# Designing a minibinder for a DUF5615 family PIN-like protein

Target sequence: MKILLDEMLDASIAEQLCRRGYDAMATQGNAQLQGKQDRELLRGARKLGRLIVTDNVADFARLHRQCLAEGEDHAGIILVSPARYPRSKRTIGIWVEGLTGLLQYHAEASLENTCTWLS

Starting minibinder: MVRQLIKESYEKALAIVEKYKGKYSAKDHAEAFDELLDLANDFKNDTEEMEANGEKFSDEVYMEVVDAQEFLYALVDSAMNGRPIEDVLQ

In silico complex, binder last:
Amino acid sequence: MKILLDEMLDASIAEQLCRRGYDAMATQGNAQLQGKQDRELLRGARKLGRLIVTDNVADFARLHRQCLAEGEDHAGIILVSPARYPRSKRTIGIWVEGLTGLLQYHAEASLENTCTWLS
Amino acid sequence: MVRQLIKESYEKALAIVEKYKGKYSAKDHAEAFDELLDLANDFKNDTEEMEANGEKFSDEVYMEVVDAQEFLYALVDSAMNGRPIEDVLQ
């Protein structure tokens, strides 16, 4: 399973996941991916075979519903509650642990065209 | 102040649940999803604005904010996946 972190998420999360042997990529600091609108990022993630991880719940939940209605495939969306996973330098470890657990739980599953919460 | 927002958000959520109780068509789920997502997003933005304006939440109050946000997202998730949203009230 491969993931792509949304632009607002700290690239250190992806770096630490990679050190643990997971295939994680960050949009932050990536000139080919930064500055894209949400739909374009989702399409780019699909071309890379990556699920998007995002705490922009409203926009990506709507985008998921739009894709279903229009018959447009995506590689999967992981929604993250900002109340449970704050963005700060102090919380990078919480993000890494949560995403490690998710990647282990879904190791043999297909999450294509799904919208799943990080628990 | 934030406790009043929490109370009002629970009241709005329960009104939406009552509006769509027993209505399970694809159109009903789509409408409930839109209303619940807007409510959940409004709650998130309002609590973030209160903190940005200097309001400090005790640990107890902060846990109430988290609980309310998680409740709203559970309703959104149920509507998004076509499950009866009133079952979240269990």

The site on this PIN-like protein comprises helical residues V57, A58, A61, R62, H64 and R65, strand residues L79, C115 and W117, and a loop of S81, P82, A83 and R84. The binder meets it with helices 2 and 3.

Every structure and binding outcome here is computationally predicted, and none is measured. Each mutant is compared with the parent, the best design so far. All changes are in the binder.

## L37->T

What happens when this helix 2 leucine becomes threonine?

The change is predicted to be severely damaging. L37 rests against target A58, A61 and R62, whereas threonine misses A61. Binder D34 gains a backbone hydrogen bond with target R62, but binder M80 leaves target H64. A small, polar side chain probably covers this alanine patch poorly.

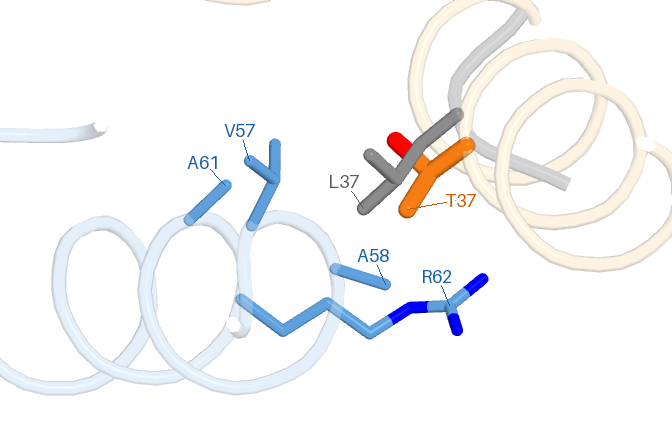
L37->T beside target V57, A58, A61 and R62, with the old side chain gray, the new one orange and target residues blue. Throughout, dashed lines are the polar contacts of just the one model drawn; the text goes by what most predictions agree on, which may be fewer bonds.

## Y73->F

How does phenylalanine compare with tyrosine in helix 3?

It is predicted to be highly damaging. Y73 lies against target V57, S81, P82 and W117, and the mutant has no reliable placement. Only the hydroxyl is removed, which suggests that it matters, although the parent's contacts show no hydrogen bond to explain why.

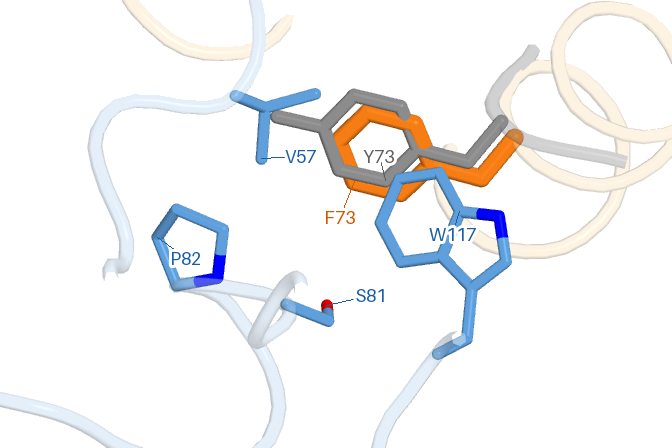
Y73->F with target V57, S81, P82 and W117.

## A30->R and D77->E

What follows from an arginine in helix 2 and a longer acid in helix 3?

Together they are predicted to be very damaging, leaving the binding mode uncertain. A30 grazes target R65, while D77 touches and hydrogen-bonds to target W117. Arginine might repel R65, or glutamate might overshoot W117; the pair cannot separate these possibilities.

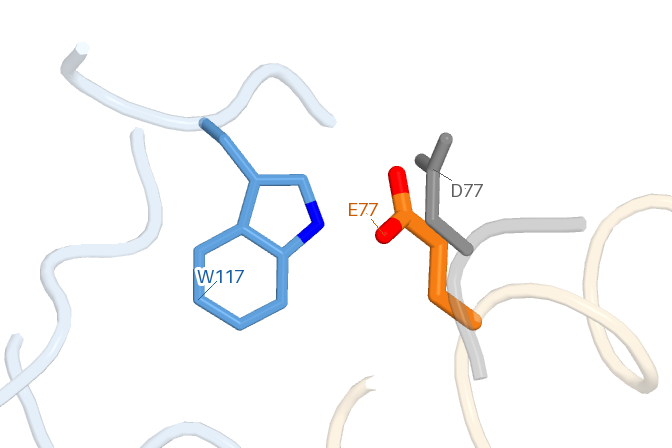
D77->E with target W117.

## D38->G and A79->T

How does the binder fare with glycine in helix 2 and threonine in helix 3?

This mutant is predicted to be plainly damaging. D38's salt bridge with target R62 disappears, while position 79 still only brushes target R65. Binder M80 also loses its contact with target H64 and its backbone hydrogen bond with R65. The missing charge pair is a plausible cause, though both new residues also favor helices less.

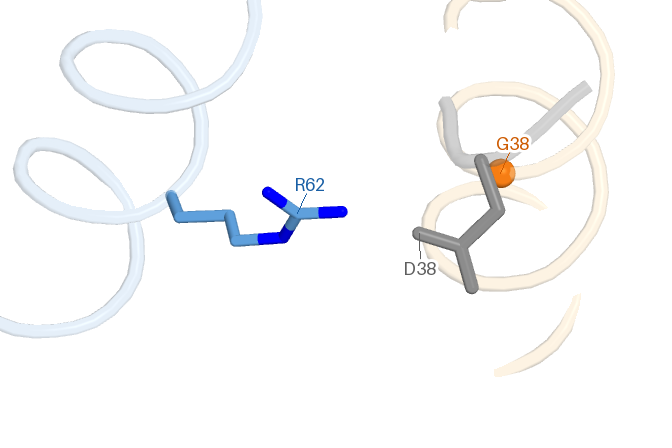
D38->G with target R62.

## L37->S

What does serine do at position 37?

Severe damage is predicted. Leucine's packing against target A58, A61 and R62 gives way to a complex that cannot be modelled reliably. Like threonine, serine probably offers too little nonpolar surface.

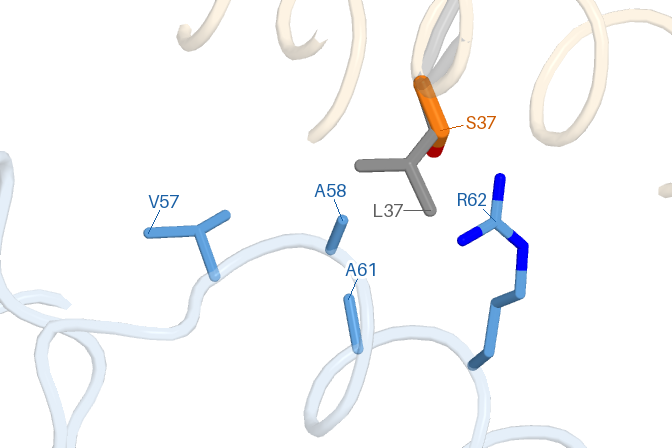
L37->S, overlaid on the parent's pose, with target V57, A58, A61 and R62.

## F33->Q

What comes of exchanging this helix 2 ring for an amide?

The exchange is predicted to be clearly damaging. F33 spans target A61, R62 and R65; glutamine reaches only R65, adding a hydrogen bond. Binder D34 gains salt bridges to both arginines and a backbone hydrogen bond with R62, while binder M80 loses H64 and its backbone bond with R65. The new polar links apparently cannot replace the ring's broad packing.

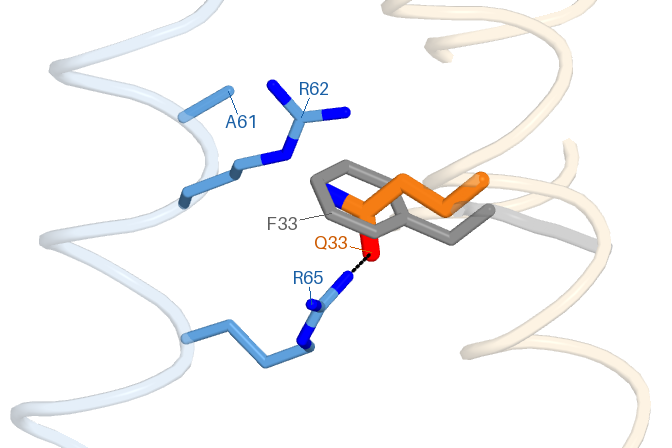
F33->Q with target A61, R62 and R65.

## E70->P

How does proline fare in helix 3?

It is predicted to be strongly damaging. E70 hydrogen-bonds to target S81 and leans on target R84, but the mutant finds no dependable pose. Proline removes the carboxylate and lacks a backbone NH, so it may also distort the helix.

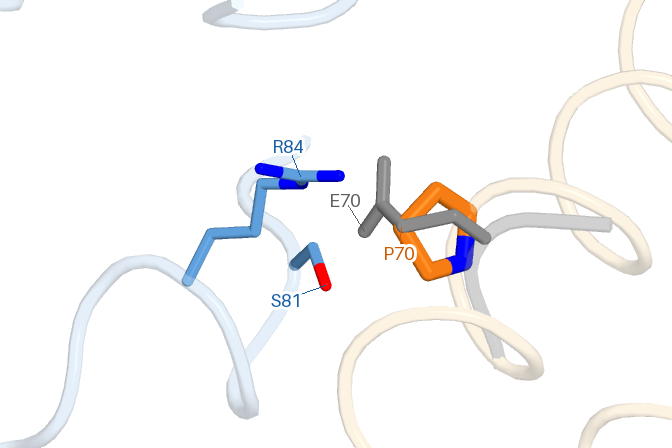
E70->P with target S81 and R84.

## F33->A

What happens when position 33 is trimmed to a methyl group?

The prediction is plainly damaging. Where phenylalanine covers target A61, R62 and R65, alanine makes no lasting contact, and the binder sits differently. The ring therefore seems to help set the binder's orientation.

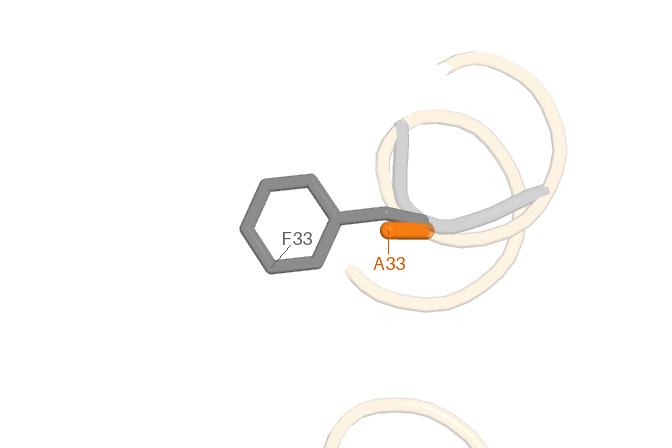
F33->A, with the parent overlaid on the new pose and no target residue near enough to draw.

## D38->L and N41->V

What is the effect of two hydrophobic residues in helix 2?

The combination is predicted to be severely damaging, with no trustworthy placement. In the parent, D38 pairs with target R62 and N41 rests on target A58. Leucine cannot form that salt bridge, and branched valine may fit poorly; either could be responsible.

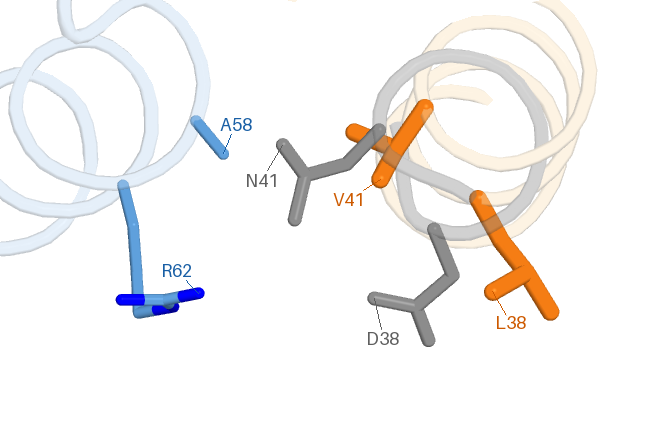
D38->L and N41->V with target A58 and R62.

## V66->T and Y73->T

How do two threonines in helix 3 perform?

They are predicted to be highly damaging, and the pose becomes uncertain. V66 only skims target A83, whereas Y73 covers target V57, S81, P82 and W117. Losing the ring is the likelier cause, though it is not isolated here.

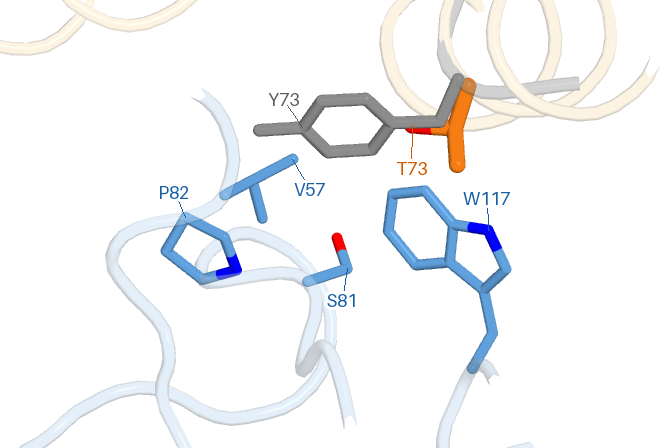
Y73->T, overlaid on the parent's pose, with target V57, S81, P82 and W117.

## L37->I and Y62->H

What results from isoleucine in helix 2 and histidine in helix 3?

The pair is predicted to be clearly advantageous and becomes the parent. Of target A58, A61 and R62, position 37 keeps only A58. Binder Y62's hydrogen bond to the backbone of target A83 dwindles to a light touch, and binder E70 stops packing against target R84. These losses do not explain the gain, and neither change can take sole credit. Unlike threonine and serine, isoleucine does preserve leucine's nonpolar bulk.

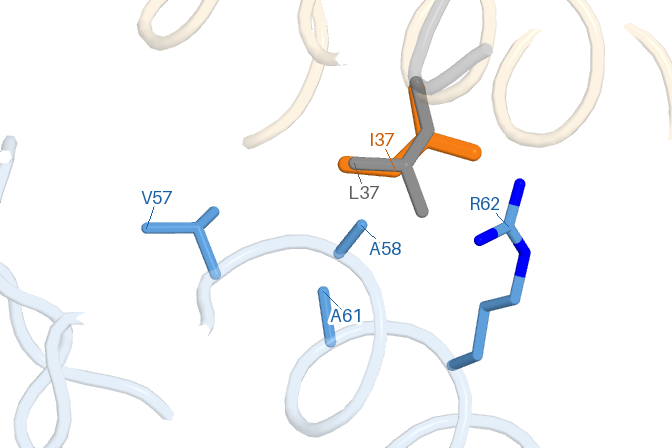
L37->I with target V57, A58, A61 and R62.

## E48->Q

What does neutralizing this helix 2 glutamate do?

It is predicted to be strongly advantageous, and Q48 joins I37 and H62 in the parent. Both side chains merely graze target P82, so the contacts offer no explanation. Removing a charge from an acidic stretch of the binder might ease internal repulsion.

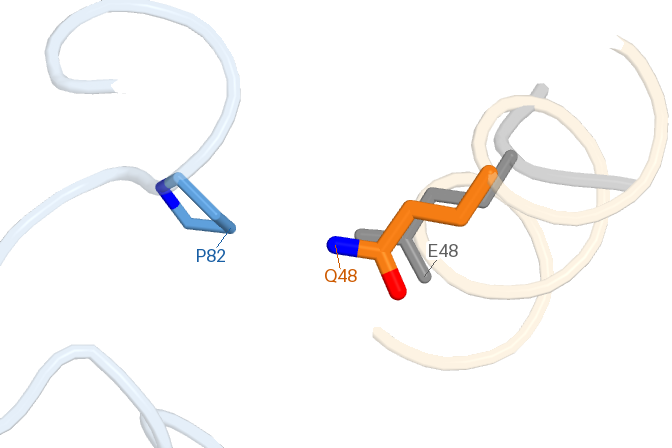
E48->Q with target P82.

## E51->L

What happens when another helix 2 glutamate becomes leucine?

The change is predicted to be tolerated, making essentially no difference, and is not carried forward. Neither residue holds a contact with the target, which probably explains the indifference.

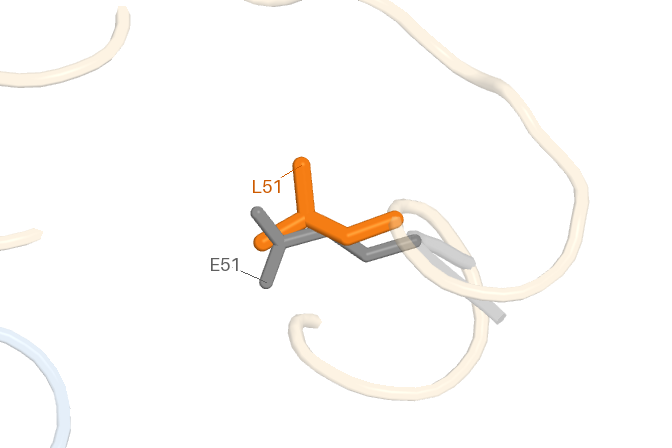
E51->L, with no target residue near enough to draw.

## A30->N and F33->A

How do asparagine and alanine perform together in helix 2?

Their predicted effect is very damaging. Position 30 still just brushes target R65, while position 33 keeps R65 but gives up target A61 and R62. Binder D34 gains a salt bridge and binder I37 gains packing, both with R62, but binder M80 leaves target C115. Again, new contacts seem unable to replace the ring, though asparagine may share the blame.

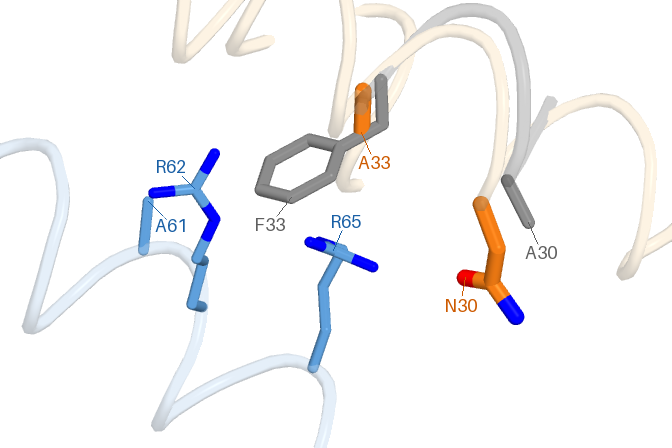
A30->N and F33->A with target A61, R62 and R65.

## Q48->E and Q90->N

What follows from glutamate at 48 and asparagine at the binder's C-terminus?

This mutant is predicted to be severely damaging. Position 48 loses its faint touch on target P82, and position 90, in a loop, has no stable target contact either way. Such small differences explain little, but the earlier single change points to the restored charge at 48.

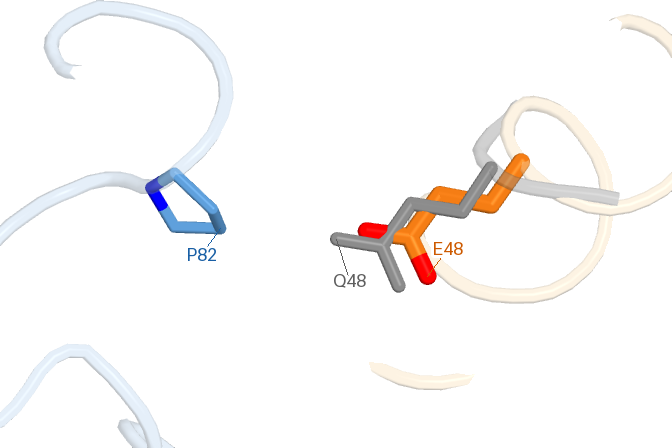
Q48->E with target P82.

## N41->F and Y73->W

What do larger aromatic residues do in helices 2 and 3?

They are predicted to be highly damaging, and no reliable complex emerges. In the parent, N41 meets target A58, and Y73 fits against target V57, S81, P82 and W117. Either larger side chain could crowd the interface.

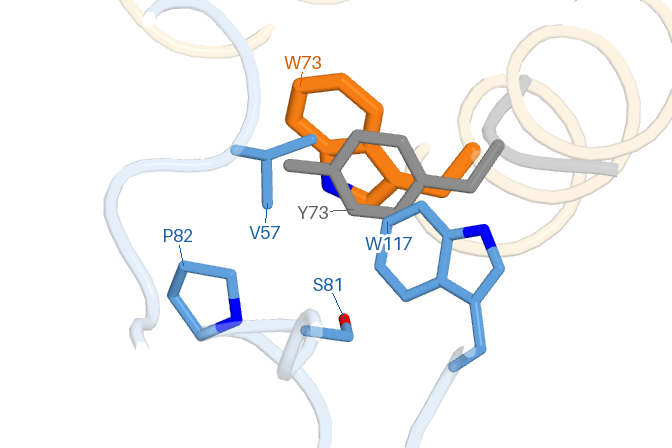
Y73->W with target V57, S81, P82 and W117.

## The resulting design

The best design carries L37->I, Y62->H and E48->Q. It is predicted to be strongly advantageous over the start, with a confidently modelled interface.

Final sequence: MVRQLIKESYEKALAIVEKYKGKYSAKDHAEAFDELIDLANDFKNDTQEMEANGEKFSDEVHMEVVDAQEFLYALVDSAMNGRPIEDVLQ

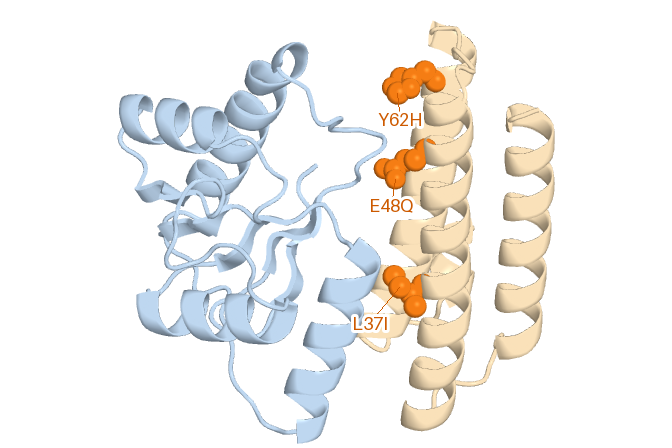
The final complex, with the target pale blue, the binder pale orange and side chains that differ from the start as orange spheres.

## What this target wants

On binder helix 2, the predictions favor an aromatic F33 across target A61, R62 and R65, and a bulky aliphatic residue at 37 against target A58. They also favor keeping acidic D38 opposite target R62 and compact N41 beside A58, though these are changed only in pairs. Neutral glutamine is preferred to glutamate at 48, near target P82, for reasons the contacts leave open.

On helix 3, they favor tyrosine at 73, against target V57, S81, P82 and W117. In the final model, binder D77 hydrogen-bonds to target W117, and binder E70 forms a salt bridge with target R84. Nonpolar or gently polar surface completes the interface: binder M80 meets target A61, H64, R65 and C115, while binder K44, V66 and Q69 line the target's loop. The individual importance of these last four is untested.

The predictions argue against small polar residues at 37, removing the ring at 33, proline at 70, and even phenylalanine at 73. They also caution against choosing by contacts alone, since added salt bridges can accompany a poorer design and lost contacts a better one.